Nanobody edits against a DUF3788 family protein

Target, a DUF3788 family protein from Lachnospiraceae: MAKSIYLEKAMLSDELTLAVEVSGYKQQWDEIIRYLAETYVDFSQEWKYYGKAWGWTLMLKSKSKTLCYITPAQEYFQVSVIFNDKGRALAAAYDLPETVLQAVEASKSNPKNIPYDFDIRTNTDTDIAKRLIEIRSKT

Starting nanobody, numbered sequentially along the chain: QVQLQESGGGLVQAGGSLRLSCAASGSVSGISAMGWYRQAPGKQREFVAISLGGRLIYAGSVKGRFTISRDNAKNTVYLQMNSLEPEDTAVYYCNVYKAGTHYWGQGTQVTVSA

Computed backbone of the complex, before any changes:
Amino acid sequence: MAKSIYLEKAMLSDELTLAVEVSGYKQQWDEIIRYLAETYVDFSQEWKYYGKAWGWTLMLKSKSKTLCYITPAQEYFQVSVIFNDKGRALAAAYDLPETVLQAVEASKSNPKNIPYDFDIRTNTDTDIAKRLIEIRSKT
Amino acid sequence: QVQLQESGGGLVQAGGSLRLSCAASGSVSGISAMGWYRQAPGKQREFVAISLGGRLIYAGSVKGRFTISRDNAKNTVYLQMNSLEPEDTAVYYCNVYKAGTHYWGQGTQVTVSA
Repeated sequence: MAKSIYLEKAMLSDELTLAVEVSGYKQQWDEIIRYLAETYVDFSQEWKYYGKAWGWTLMLKSKSKTLCYITPAQEYFQVSVIFNDKGRALAAAYDLPETVLQAVEASKSNPKNIPYDFDIRTNTDTDIAKRLIEIRSKT
Repeated sequence: QVQLQESGGGLVQAGGSLRLSCAASGSVSGISAMGWYRQAPGKQREFVAISLGGRLIYAGSVKGRFTISRDNAKNTVYLQMNSLEPEDTAVYYCNVYKAGTHYWGQGTQVTVSA
């Protein structure tokens, strides 16, 4: 599970939004949000707090389906996606880096799937994240 | 509804230091963040530093040289600027962020000569 740098329960959503606005990764963050909003029906976003250990993360949904979580870190952010067996099989048909394909396969844990946490540091990472989210959306 | 009073700008030689201050008055309850932006001639205003919920955030170009601090009792934010370079020349604007809205001071000129 991705760990946020924003651990204080008392933070407000506009404070979290400002933190992204002044970050070095605002462009990549906004690109993912724009892509999802343009691509998926009834797109919504909500900041969620997962306790002092994990902090604040942004939950991104299409209707009732959670597409991903995006979690701020110090100088990057993470996109977290949960894959089922169909998603892992579908990922093999995508042109993804071998390290990403291995990590998607490793997201299977007995008896439950675990989130794959993918770092976003560059525009290339943003493109990969869009593919991971597309696989999730189809499965 | 937030009024901002800036001070501390001026002319300084490269390598020198300046300390900016900005006091907020008026509707000061519920201020989420206080900080500094700057605008050089012909450029867009850019982020410099912010104090947000006890967290200090800096633009990469000033990290390690500038230090932001905040006195909550006085609703005042400070910017200690060390190792100044000519590229730091700009109008520096105090900023308060409250309820999703940015409030701006009138700006104070900082000029760093070679």

All structures and binding effects described here are computed predictions rather than measurements.

Round 1. With the starting nanobody as the reference, what does Y97→F do in CDR3? Result: The modelled interaction gets stronger. Y97 lies against target D14 and L18 and hydrogen-bonds to the D14 backbone. Phenylalanine keeps the packing but loses the bond, and binder H102 also loses its hydrogen bond to target E21. The ring seems to matter more than the hydroxyl, though the contacts do not explain the gain. This design becomes the reference.

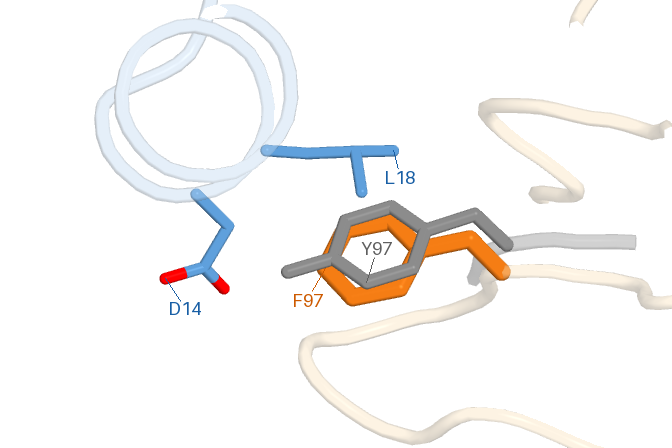
Y97→F beside target D14 and L18, with the old side chain gray, the new one orange and target residues blue. Throughout, dashed lines are the polar contacts of just the one model drawn; the text goes by what most predictions agree on, which may be fewer bonds.

Round 2. What happens with F97→G + H102→N, both in CDR3? Result: The modelled interaction gets much weaker, and no reliable binding position emerges. Glycine removes the ring that covers target D14 and L18, whereas H102 only grazes L18. The missing ring is a plausible cause, but the edits are not tested separately. The reference stays.

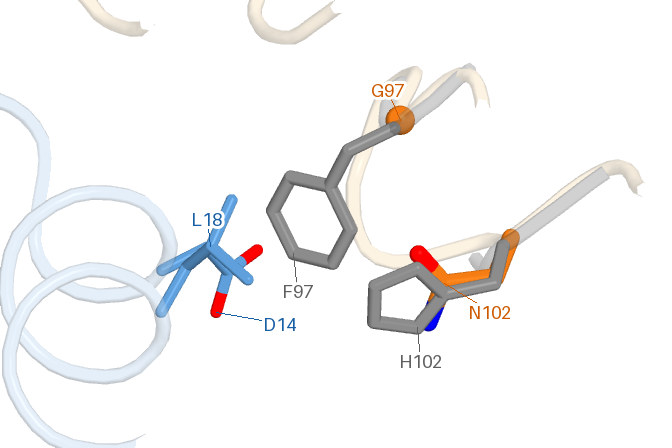
F97→G + H102→N overlaid on the reference pose, near target D14 and L18.

Round 3. How does S32→I in CDR1 fare? Result: It makes the modelled interaction much weaker. Isoleucine still touches target E15 but cannot make serine's hydrogen bond to it, and a regained bond from binder H102 to target E21 does not compensate. The E15 carboxylate probably needs a polar partner here. The edit is dropped.

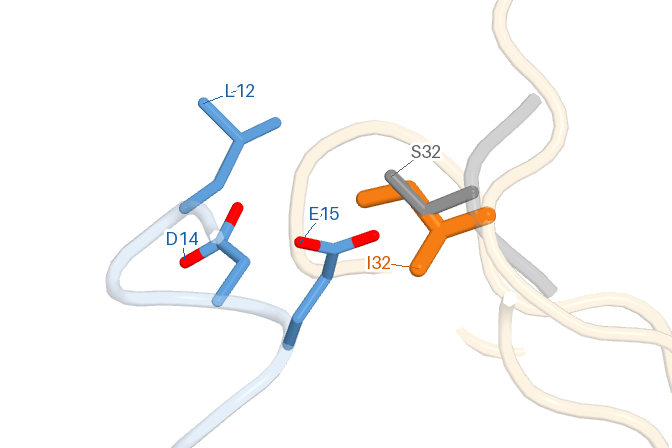
S32→I with target L12, D14 and E15.

Round 4. What is the effect of L52→T in CDR2? Result: The modelled interaction becomes far weaker, with no dependable placement of the nanobody. Leucine rests against E15, L18 and A19 on a target helix. Threonine is shorter, more polar and branched close to the backbone, so it probably cannot fill the same space. L52 stays.

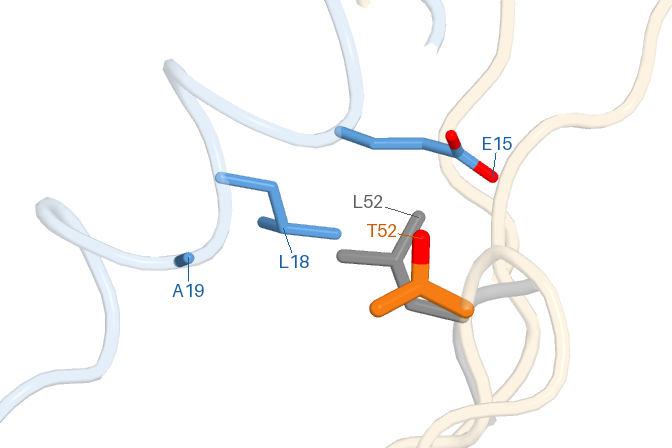
L52→T with target E15, L18 and A19.

Round 5. What follows from A33→F in CDR1 + R55→N in CDR2? Result: The modelled interaction gets weaker. F33 packs against target L18, which alanine hardly reaches, and N55 keeps arginine's contact with target Y6. Binder H102 also settles against L18, but binder I50 loses that contact and S32 loses its hold on target E15. The added ring may displace its neighbours, although either edit could be responsible. Neither is kept.

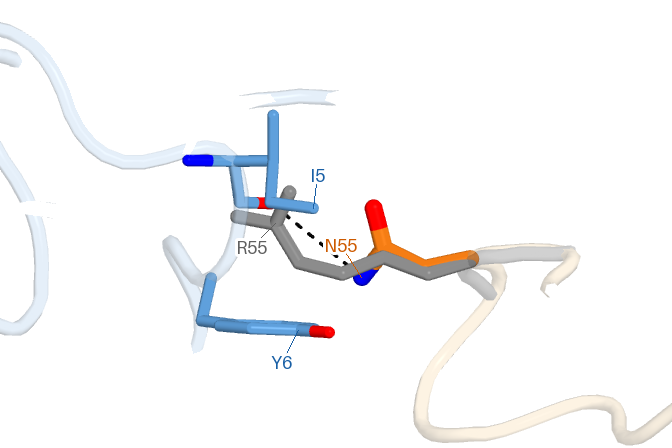
R55→N near target I5 and Y6, with the old binder overlaid on the new pose.

Round 6. How does the nanobody respond to I57→L in CDR2 + H102→Q in CDR3? Result: A much weaker modelled interaction follows, and the binding position is uncertain. I57 sits against target V22, while H102 only brushes target L18. Leucine is as hydrophobic as isoleucine but branches differently, so shape may matter at 57, though the contacts do not settle which edit costs more. The reference is unchanged.

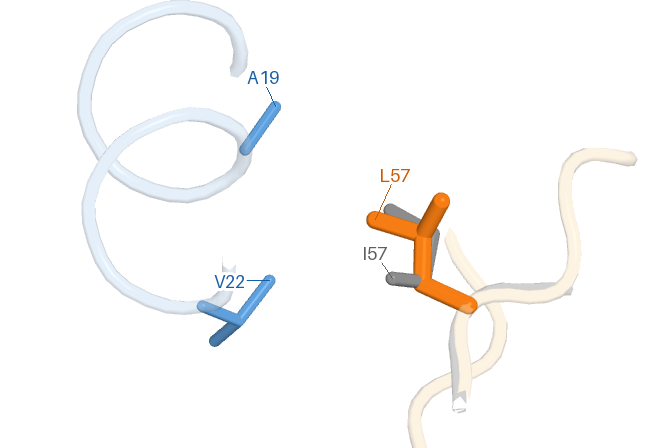
I57→L overlaid on the reference pose, near target A19 and V22.

Round 7. What about R55→G in CDR2 + F97→L in CDR3? Result: The modelled interaction ends up far weaker. Glycine gives up the contact with target Y6, while L97 still meets target D14 and L18 with a smaller side chain. Binder S32 loses its hydrogen bond to target E15, and L52 slips off that residue. New contacts from binder I57, G100 and H102 apparently cannot offset these losses. Both edits are discarded.

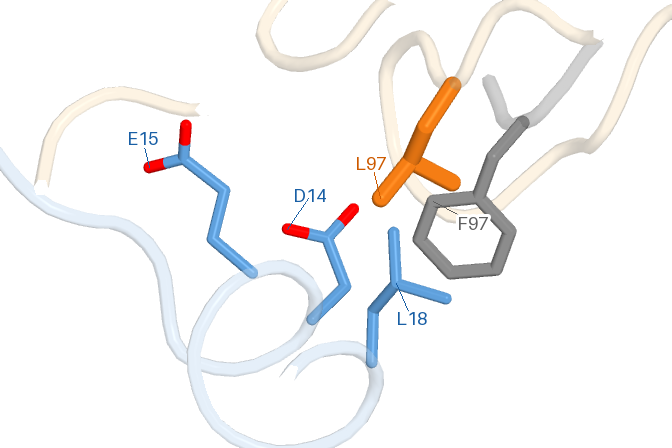
F97→L with target D14, E15 and L18.

Round 8. What does G100→Q in CDR3 bring? Result: The modelled interaction gets much weaker. Glycine makes only light contact with target D14, whereas Q100 hydrogen-bonds to target D14, T17 and the S13 backbone. The backbone of binder A99 also bonds to D14, and binder S32 switches from target E15 to D14. Extra hydrogen bonds need not help: exposed ones compete with water, and these may come at the cost of the E15 contact. G100 remains.

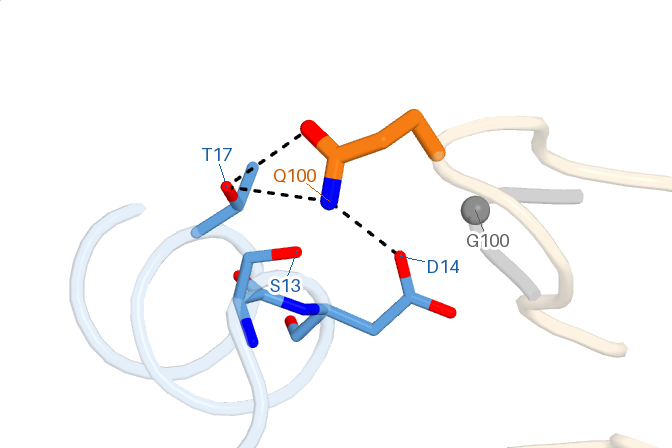
G100→Q with target S13, D14 and T17.

Round 9. How do L52→Y in CDR2 + H102→K in CDR3 perform? Result: Together they leave the modelled interaction far weaker, without a trustworthy pose. Tyrosine may be too bulky for leucine's place against target E15, L18 and A19. Lysine adds a charge where histidine only skims target L18, and its share of the loss is unknown. The reference holds.

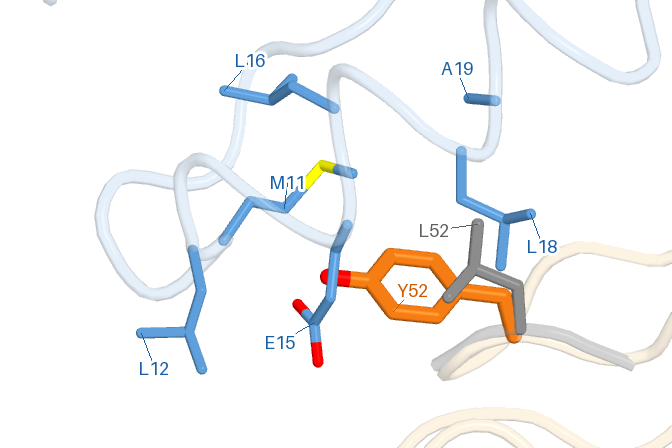
L52→Y overlaid on the reference pose, among target M11, E15, L18 and A19.

Round 10. What comes of S32→R in CDR1 + L52→R in CDR2? Result: The modelled interaction is much weaker, and the nanobody cannot be placed reliably. Both original residues touch target E15, which could in principle attract arginine. However, L52 also covers the nonpolar target residues L18 and A19, where a charge is probably unwelcome. This pair says little about either arginine alone and is not carried forward.

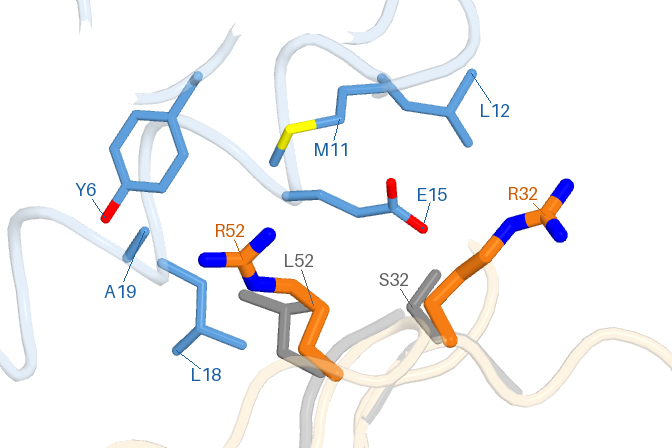
S32→R + L52→R overlaid on the reference pose, near target M11, E15, L18 and A19.

Round 11. What happens with L52→N in CDR2 + F97→Y in CDR3? Result: The modelled interaction turns far weaker, with no well-defined binding position. Y97 restores the starting residue, which packs against target D14 and L18 in the starting complex, so the lost pose points to N52. Asparagine is close to leucine in size, but its polar amide probably suits target L18 and A19 poorly. The reference stays.

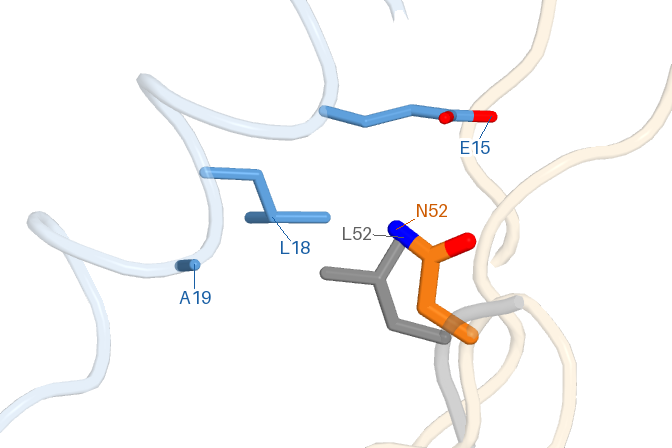
L52→N overlaid on the reference pose, near target E15, L18 and A19.

Round 12. What does I50→W do in CDR2? Result: It yields a much weaker modelled interaction and an uncertain pose. Isoleucine nestles against target L18, which binder L52 and F97 also contact. Tryptophan is hydrophobic too, but its large, rigid rings probably do not fit this shared space. I50 is retained.

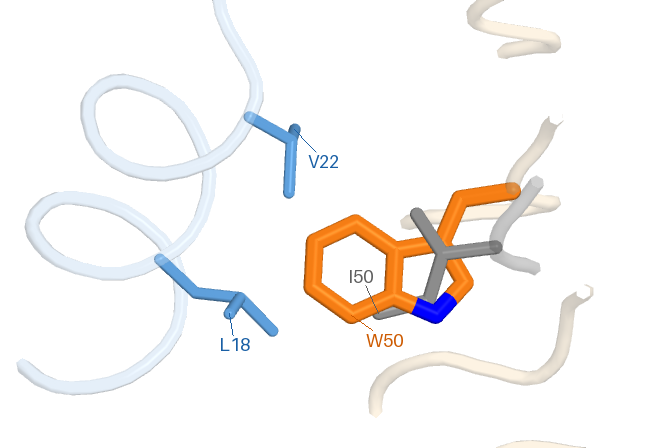
I50→W with target L18 and V22.

Round 13. How does R55→Y in CDR2 fare? Result: The modelled interaction becomes stronger. Arginine packs only against target Y6. Tyrosine keeps that contact, extends to target E8 and M11, and hydrogen-bonds to the backbone of target L7 and E8. Its ring and hydroxyl seem well matched to this loop, which offers both packing surface and backbone partners. Binder I57 takes over contact with target A19 from L52, and H102 settles against target L18. This design is the new reference.

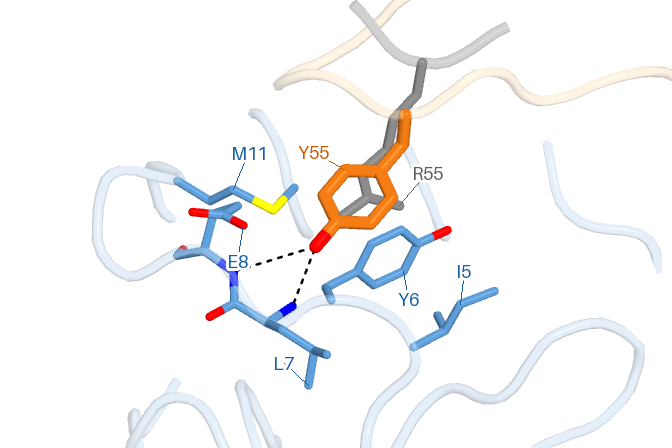
R55→Y with target I5, Y6, L7, E8 and M11.

Round 14. What is the effect of L52→R in CDR2 + A99→I in CDR3? Result: The modelled interaction gets far weaker, and no dependable pose is found. Arginine replaces the leucine lying against target E15 and L18, while isoleucine adds bulk where alanine hardly meets target D14. The loss fits the earlier substitutions at 52, although I99 may contribute. Neither edit is adopted.

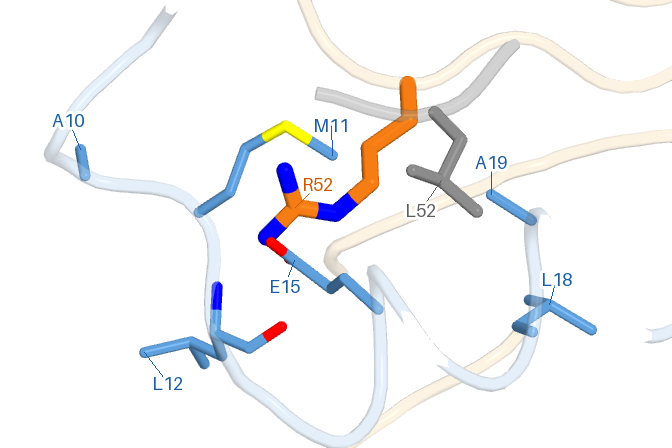
L52→R overlaid on the reference pose, near target M11, E15, L18 and A19.

Round 15. What follows from S32→R in CDR1 + G54→P in CDR2? Result: The pair makes the modelled interaction stronger. Where serine hydrogen-bonds to target E15, arginine forms salt bridges with both E15 and target E8. Proline packs against E8, where glycine has no stable contact, and may stiffen CDR2. Binder L52 and H102 lose their packing against target L18. The credit cannot be divided between the edits, but R32 is tolerated here, which casts further suspicion on R52 in round 10. Both edits enter the reference.

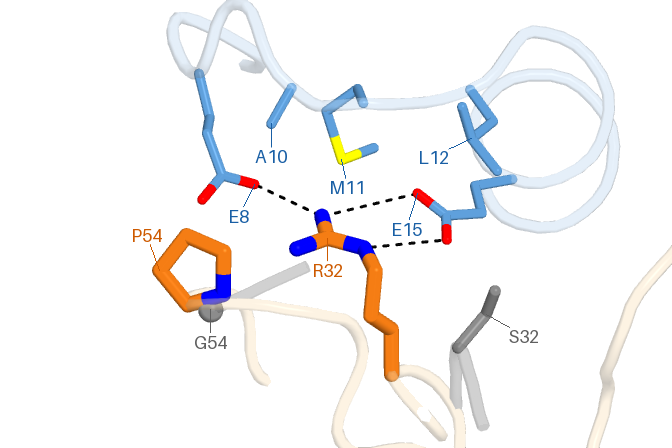
S32→R + G54→P with target E8, M11 and E15.

Round 16. What about R32→G in CDR1 + I57→Q in CDR2? Result: The modelled interaction becomes much weaker. Glycine gives up the salt bridges to target E8 and E15. Glutamine trades packing against target A19 and V22 for a hydrogen bond to target Y6, and the backbone of binder G100 loses its bond to target D14. Lost charge pairing and lost hydrophobic contact could both matter. The reference is unchanged.

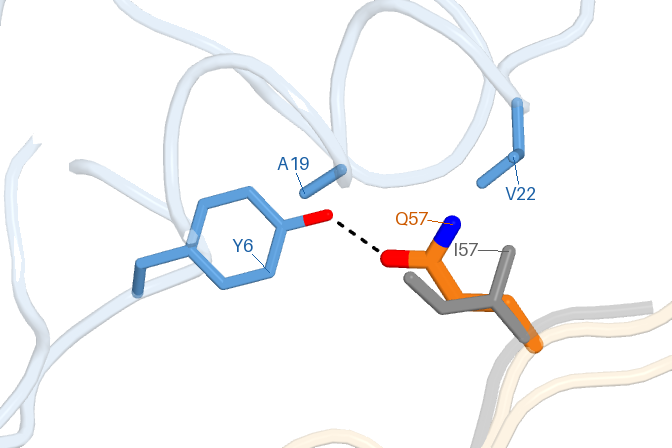
I57→Q with target Y6, A19 and V22.

Round 17. How do Y55→L in CDR2 + F97→L in CDR3 perform? Result: They give a far weaker modelled interaction. L55 still touches target Y6 but loses tyrosine's packing against target E8 and M11 and its bonds to the loop backbone. L97 keeps contact with target D14 and L18. The visible losses lie at 55, but a poorer fit at 97 cannot be excluded. Both aromatic residues stay.

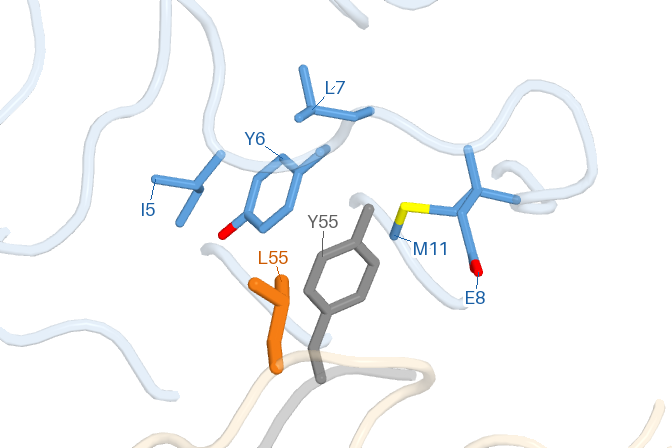
Y55→L with target I5, Y6, L7, E8 and M11.

The best design is the reference from round 15, carrying S32→R + G54→P + R55→Y + Y97→F. Its modelled interaction is much stronger than the starting nanobody's, and its interface is predicted with confidence.

Final nanobody: QVQLQESGGGLVQAGGSLRLSCAASGSVSGIRAMGWYRQAPGKQREFVAISLGPYLIYAGSVKGRFTISRDNAKNTVYLQMNSLEPEDTAVYYCNVFKAGTHYWGQGTQVTVSA

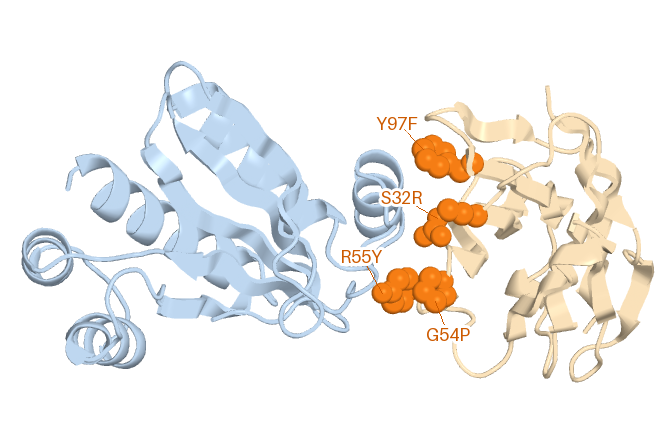
The final complex, with the target pale blue, the binder pale orange and side chains that differ from the start as orange spheres.

For this target, the predictions favor closely fitting hydrophobic side chains along the helix that carries D14, E15, L18, A19 and V22. Binder F97 covers target D14 and L18, I50 meets L18, L52 lies against M11, E15 and A19, and I57 covers A19 and V22. Framework F47 also touches target V22, and framework K63 pairs with target E75, though neither binder position is varied here.

Around the target's N-terminal loop, the predictions favor tyrosine at binder 55, which combines packing with hydrogen bonds to the backbone. They also favor R32 and P54 as a pair, with arginine bridging target E8 and E15 and proline resting against E8. Glycine at binder 100 bonds to target D14 through its backbone and fares better than glutamine.

The changes to avoid, on these predictions, are replacing L52, putting a bulky ring at 50 and leaving target E15 without a polar partner. Designs that alter I57 or remove the ring at 97 also fare poorly, although always alongside another edit.